# Side-chain changes in a minibinder against arsenate reductase

The chosen site on arsenate reductase from Alphaproteobacteria consists largely of loops, where arginines lie among exposed backbone groups, a few acidic residues and small nonpolar patches. A binder covering such a surface must compensate for the water it strips from charged and polar groups.

Target sequence: MKEKAVSEVVIYHNPACGTSRNTLALLREKGVEPRVVEYLRAGWTEAQLTALAARAGVPLRAFLRTRGTPAEALGLTAPDVSEAALAAAMVRDPILVERPVVEGPGGVAVCRPPEKALTLL

Starting minibinder, 93 residues: QFRYTAEFYENPELREEYYAYSEFVENMLEKLIGAGYLDDILDDAEFYRLGDKFREIMREILAELGVERFTLDFYVENEDKFDYALLYRVLTR

Backbone model:
């Protein structure tokens, strides 16, 4: 029986996204069973987003999903948009966060490509 | 392209339908690029133009199937049944 450290790894997962599915499959192939959060249904909080960006060592803007979302139409791609405005928009519309975000012992990252998740274990 | 009102954010059916179409379009374009039917799309105008065409075809398919609302669950359950290359060829004829 394979041992899995579910409490150490979280994937913020979109099952409709091929990259998100491939990342989850890759983690499982490596013997990791992450806690799966379907963020489009669960939603985000501003505290959660702030903590994830801080652990990733990047501004929250680095998590902004622009293509295929209303990010540009909402003015969120403008260089002077505050982190508070980004966080509020992401809470209002969870699709604005790029996927998948993976959280593990090695840090936090948006795993595009999926192999980036292996650096977080 | 997207219309956002307080009513939209308070209506989960409208929101889920928007999410389903967004994922369909991105997966479709990624598959076509990966298969060599499209070059990498370098600007957003082309991305959205092609995306709108694929949204239109999906609406027609759903109408033919008698599906009233495109949901994330419906898409996830059926996404491997869509022939993205055939849909693209229909769009470009």

Every structure and outcome described here was computed, and none was measured. Each trial mutated the current lead, meaning the best design up to that point. Residues belong to the binder unless identified as the target's.

## Trial 1: phenylalanine in place of Tyr9 and Tyr75, lysine in place of Asp73

This variant ranked lower than the starting design. Both phenylalanines retained the tyrosines' packing, but Lys73 in helix 4 lost the aspartate's salt bridge to target Arg41. The charge reversal was the likeliest cause, although it was not tested alone.

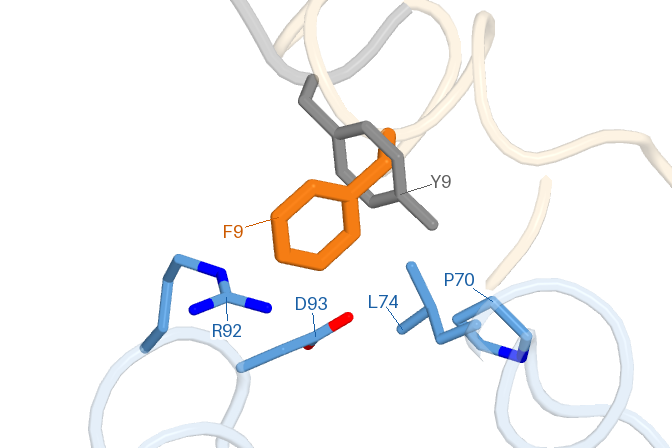
Phenylalanine (orange) in place of Tyr9 (gray, overlaid on the new pose), with target Pro70, Leu74, Arg92 and Asp93 (blue). Here and below, any dashes link polar atoms that lie close in one sampled model; the text follows the consensus of the predictions, so the two can differ.

## Trial 2: valine in place of Phe2, arginine in place of Glu26

The predicted effect was negative. Glu26 in helix 2 had bridged target Arg65, Arg99 and Arg112. Arginine reached target Glu98 but brought positive charge into that cluster, probably outweighing the new pairing. Loop position 2 made no lasting contact in either form.

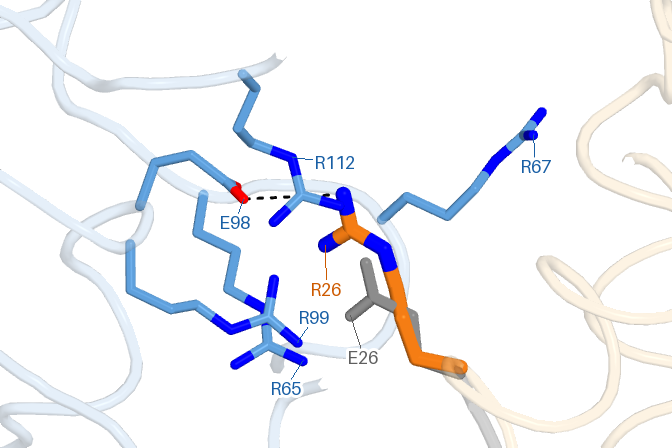
Arginine in place of Glu26, with target Arg65, Glu98, Arg99 and Arg112.

## Trial 3: leucine in place of Phe2, lysine in place of Glu23

The design ranked far lower and could not be placed reliably on the target. Glu23 in helix 2 had formed salt bridges with target Arg65 and Arg99, hydrogen-bonded to target Asn14 and rested against target Ala16. Lysine presumably replaced attraction with repulsion.

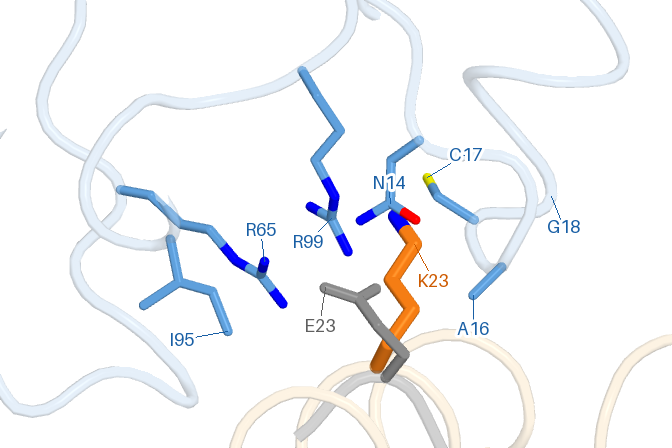
Lysine in place of Glu23, overlaid on the earlier pose, with target Asn14, Arg65 and Arg99.

## Trial 4: phenylalanine in place of Tyr19, glutamine in place of Asn27

These helix 2 mutations lowered the ranking. Phe19 lay against target Leu40, Asp93 and Ile95 but lacked the hydroxyl that had bonded to the aspartate. Gln27 shifted a hydrogen bond from the backbone of target Ala16 to that of target Gly18. Either change could have been responsible.

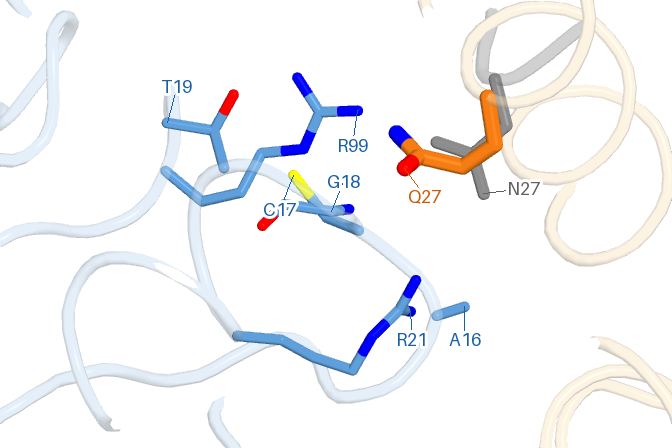
Glutamine in place of Asn27, with target Ala16, Cys17 and Gly18.

## Trial 5: isoleucine in place of Phe2, methionine in place of Tyr19, histidine in place of Tyr48

The combination had a negative predicted effect. Met19 contacted target Leu40 and Ile95, while Arg15 took over as partner to target Asp93. His48 in helix 3 lost the tyrosine's hydrogen bond to the backbone of target Gly68, a plausible cost of its shorter reach.

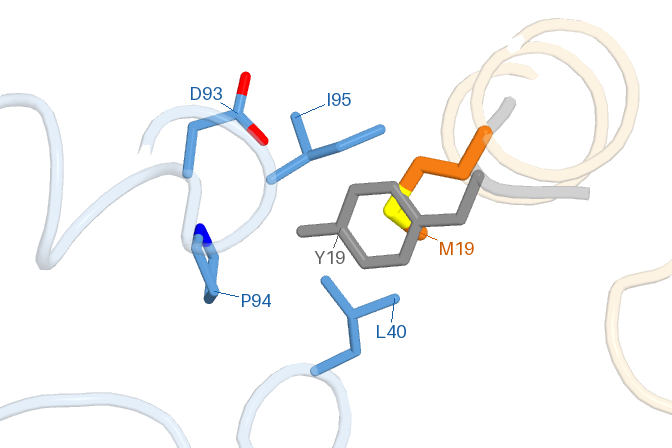
Methionine in place of Tyr19, with target Leu40, Asp93 and Ile95.

## Trial 6: histidine in place of Phe2, alanine in place of Tyr19

The ranking was essentially unchanged. His2 stayed off the interface, and Ala19 lost the bond to target Asp93 and only grazed target Ile95. New packing of Tyr18 against target Thr69 and Glu23 against target Cys17 may have compensated. The Tyr19 hydrogen bond thus appeared dispensable, but the starting design remained the current lead.

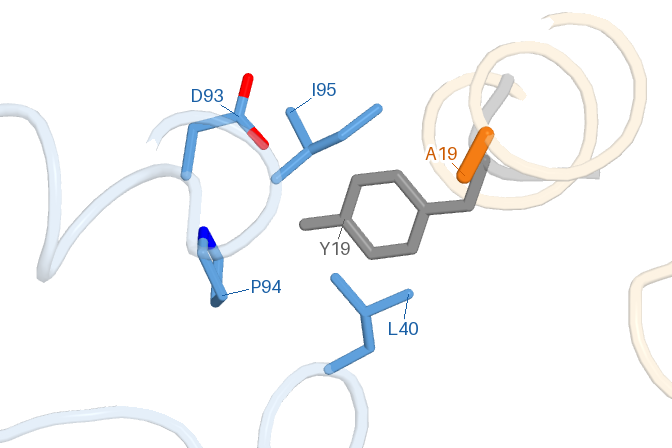
Alanine in place of Tyr19, with target Asp93 and Ile95.

## Trial 7: leucine in place of Tyr18, glutamine in place of Glu23

The predicted effect was strongly negative, with no dependable binding geometry. Tyr18 in helix 2 had only brushed target Thr69. Glutamine resembles glutamate in size but is neutral, suggesting that position 23 needed its charge opposite target Arg65 and Arg99.

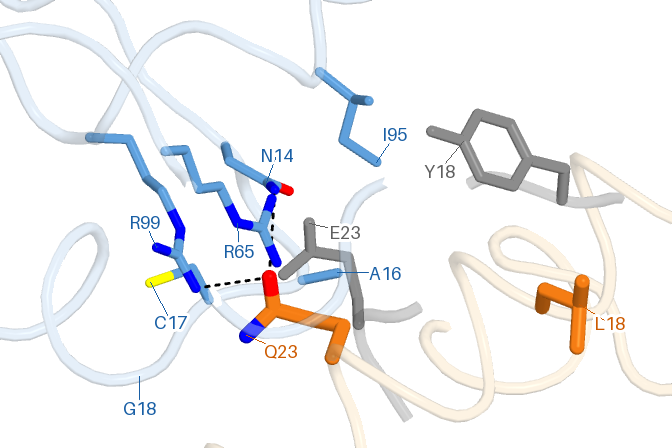
Glutamine in place of Glu23 and leucine in place of Tyr18, with target Asn14, Arg65 and Arg99.

## Trial 8: phenylalanine in place of Tyr18, glutamate in place of Leu72, alanine in place of Glu79

This variant ranked about level with the current lead and was not retained. Positions 18 and 72 made at most marginal contact before and after. Ala79 in helix 4 gave up a salt bridge to target Arg21 at no apparent net cost, while Glu23 gained contact with target Cys17.

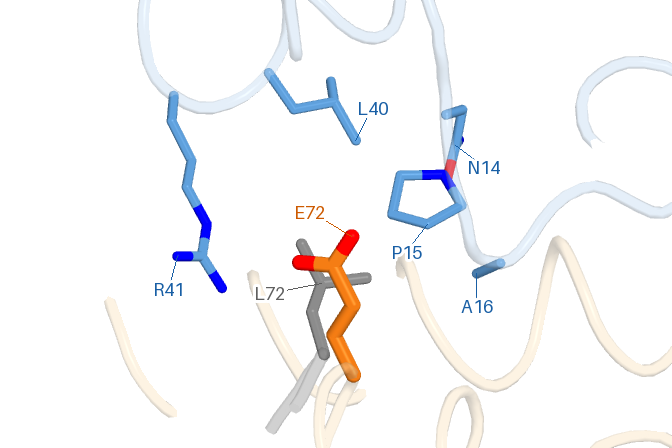
Glutamate in place of Leu72, with target Asn14, Ala16 and Leu40.

## Trial 9: histidine in place of Tyr9, leucine in place of Glu23

The pair ranked far lower, and its placement was uncertain. Tyr9 in helix 1 had lain against target Arg92 and Asp93. Leucine can make none of Glu23's polar bonds, which again implicated the missing carboxylate.

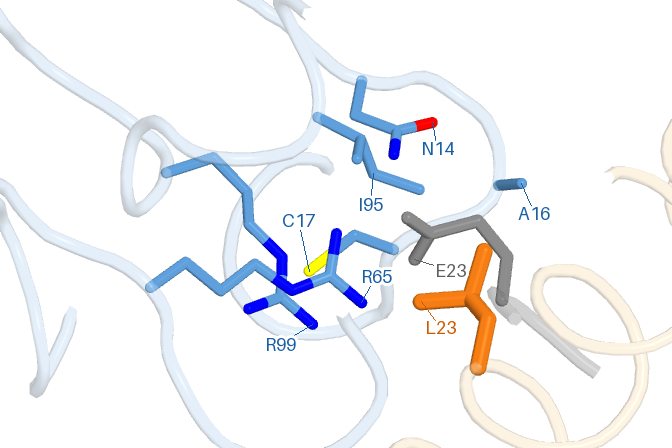
Leucine in place of Glu23, with target Asn14, Arg65 and Arg99.

## Trial 10: glutamine in place of Tyr19, asparagine in place of Phe47

A large negative predicted effect followed, without a reliable complex. Phe47 in helix 3 had leaned on target Arg67. Since alanine had been tolerated at position 19, losing the ring at position 47 was the stronger suspect, although Gln19 could have contributed.

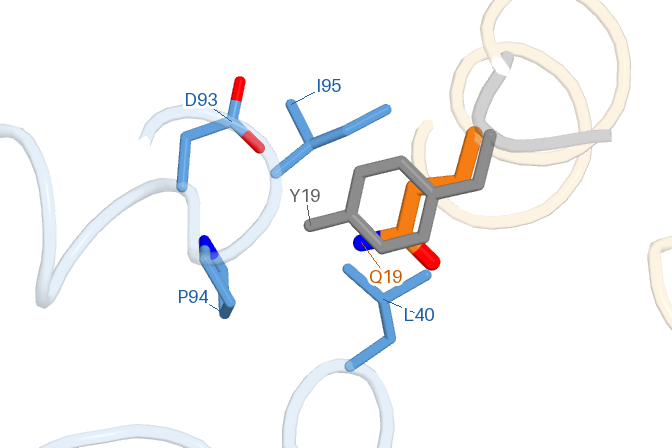
Glutamine in place of Tyr19, with target Asp93 and Ile95.

## Trial 11: phenylalanine in place of Tyr4, glutamate in place of Tyr21 and Leu42

This design ranked higher and became the current lead. Loop residue Tyr4 had contacted target Pro70, whereas the less polar Phe4 also covered target Thr69 and Ala73. Tyr9 and Tyr19 joined it against the proline. Loop position 42 went from grazing target Arg67 to forming a backbone hydrogen bond with it, while position 21 in helix 2 stayed off the interface. Broader packing and added negative charge could both have helped.

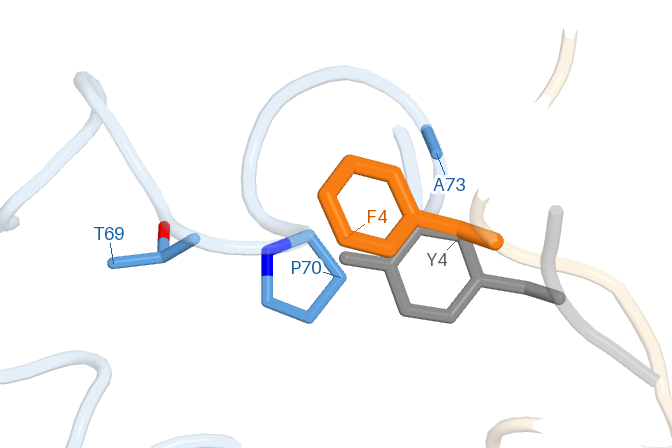
Phenylalanine in place of Tyr4, with the old binder overlaid on the new pose, beside target Thr69, Pro70 and Ala73.

## Trial 12: phenylalanine in place of Tyr18, proline in place of Ile41

Relative to the new lead, the predicted effect was negative. Phe18 settled against target Gly68, but loop position 41 lost its backbone hydrogen bond to target Arg67, perhaps because proline lacks an amide hydrogen and constrains the chain. Phe4 also lost some packing, and Glu26 exchanged target Arg65 for target Arg67.

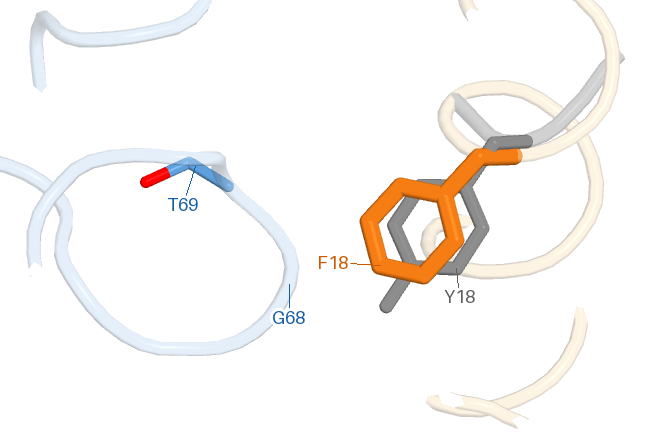
Phenylalanine in place of Tyr18, with target Gly68 and Thr69.

## Trial 13: phenylalanine in place of Tyr19, serine in place of Glu30, arginine in place of Asp44

The variant ranked far lower and yielded no trustworthy pose. Glu30 in helix 2 had bonded to target Thr19 and Arg112, and Asp44 in helix 3 had paired with target Arg67. Although Arg44 might have suited nearby target Glu72, losing both acids probably mattered more than that benefit or the missing Tyr19 hydroxyl.

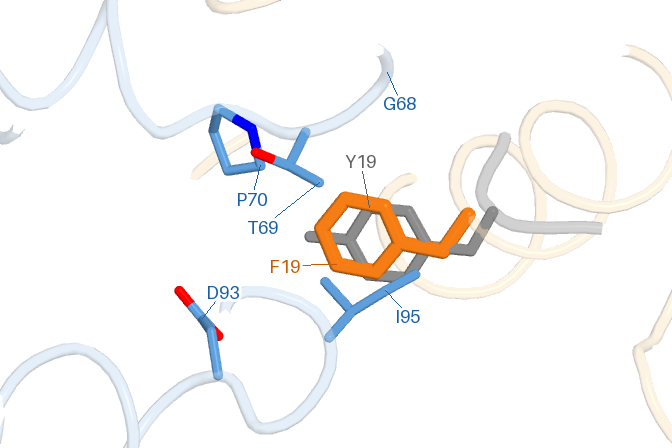
Phenylalanine in place of Tyr19, with target Pro70, Asp93 and Ile95.

## Trial 14: threonine in place of Phe4, glutamate in place of Asp44, aspartate in place of Glu79

The predicted effect was sharply negative despite the unchanged charge. Thr4 lost the packing around target Pro70, Glu44 scarcely met target Arg67, and Glu42's backbone bond to that arginine disappeared. Asp79 preserved the bridge to target Arg21. Side-chain size at position 4, position 44 or both therefore seemed important.

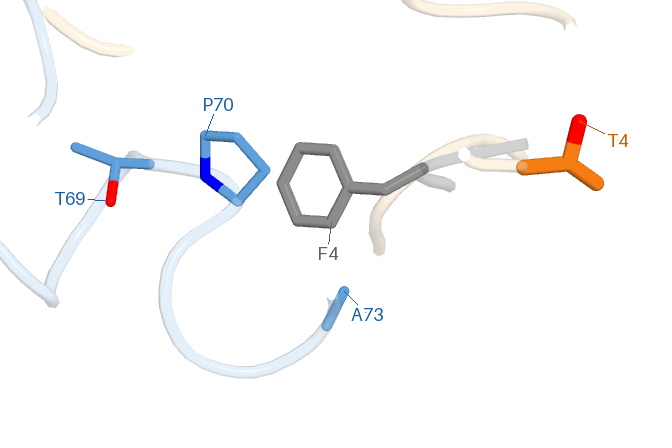
Threonine in place of Phe4, with target Thr69, Pro70 and Ala73.

## Trial 15: serine in place of Thr5, methionine in place of Leu72

The predicted effect was positive, and both mutations were carried forward. Leu72 in helix 4 had only skimmed target Ala16 and Leu40, whereas the longer, flexible methionine fitted against target Leu40. This was the likelier source of the gain, since loop position 5 made no persistent contact in either design.

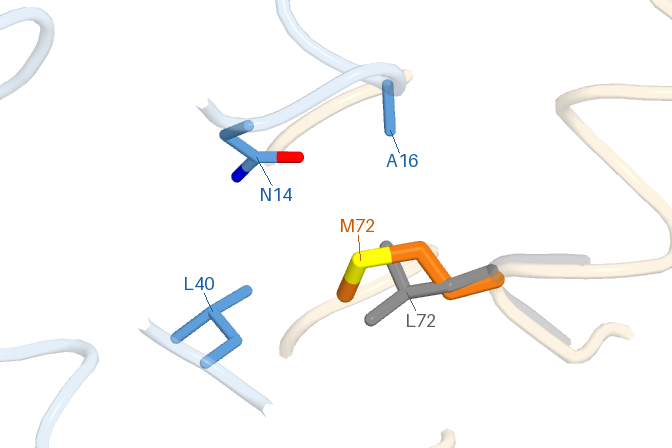
Methionine in place of Leu72, with target Asn14, Ala16 and Leu40.

## Trial 16: aspartate in place of Thr71, proline in place of Glu79

This pair ranked far lower, leaving the complex poorly defined. Loop residue Thr71 had no regular target partner, and losing Glu79's bridge to target Arg21 had been tolerated in trial 8. Proline may instead have distorted helix 4, although Asp71 could also have interfered.

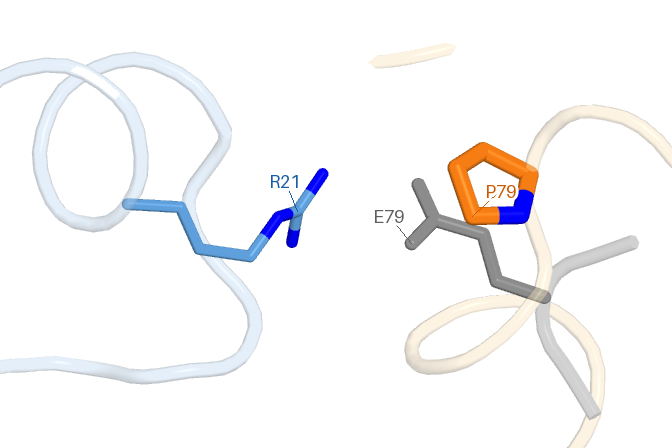
Proline in place of Glu79, with target Arg21.

## Trial 17: alanine in place of Glu79, phenylalanine in place of Leu86

The design ranked higher and replaced the current lead. Neither new residue held a contact with the target, and the bridge to target Arg21 was lost, so the contacts did not explain the gain. Both lay in helix 4 and might have favored the binder's own fold.

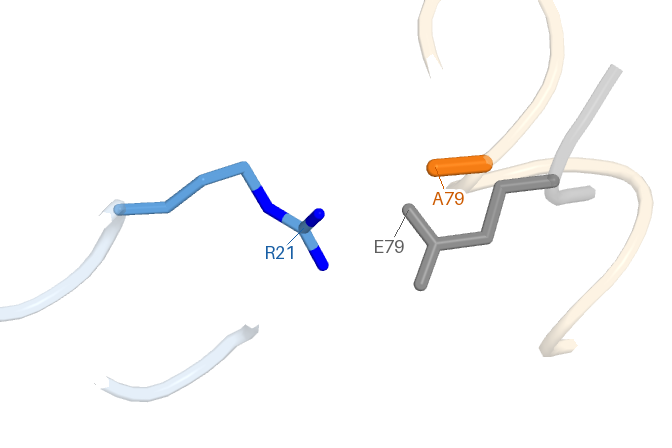
Alanine in place of Glu79, with target Arg21.

## Trial 18: threonine in place of Glu23 and Glu30, glutamine in place of Phe47

The predicted effect was strongly negative, and no credible pose emerged. The mutations removed carboxylates facing target Arg65, Arg99 and Arg112, along with the ring against target Arg67. Their separate costs were unresolved, but the result matched every other variant lacking Glu23.

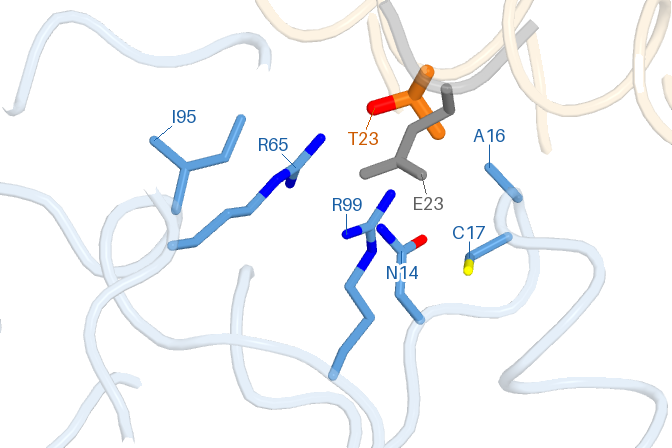
Threonine in place of Glu23, with target Asn14, Arg65 and Arg99.

## The resulting design and the target's preferences

The best design came from trial 17 and combined Phe4, Ser5, Glu21, Glu42, Met72, Ala79 and Phe86. It ranked far higher than the start, and its interface was predicted with confidence.

Final sequence: QFRFSAEFYENPELREEYYAESEFVENMLEKLIGAGYLDDIEDDAEFYRLGDKFREIMREILAELGVERFTMDFYVENADKFDYAFLYRVLTR

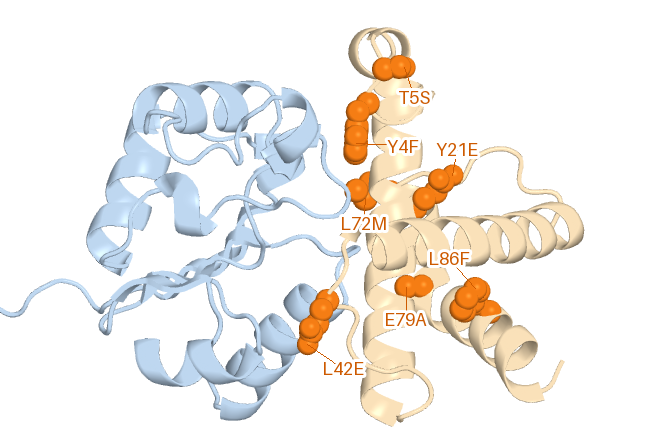
The final complex, with the target pale blue, the binder pale orange and side chains differing from the start as orange spheres.

The predictions favored an acidic face on helix 2, with Glu23, Glu26 and Glu30 opposite target Arg65, Arg99 and Arg112. Evidence was most consistent for Glu23, although no mutation was tested alone. Around target Arg67, they favored the short carboxylate of Asp44, an aromatic ring at position 47 and backbone hydrogen bonds at positions 41 and 42. Asn27 and Tyr48 supplied polar partners for the target's backbone, and Asp73 paired with target Arg41.

At the nonpolar patches, the higher-ranked designs placed phenylalanine at position 4 against target Pro70 and methionine at position 72 against target Leu40. Positions 19 and 79 tolerated alanine. The predictions disfavored designs that neutralized position 23, put positive charge at 23, 26, 44 or 73, replaced the rings at 4 or 47 with smaller polar groups, or introduced proline at 41 or 79.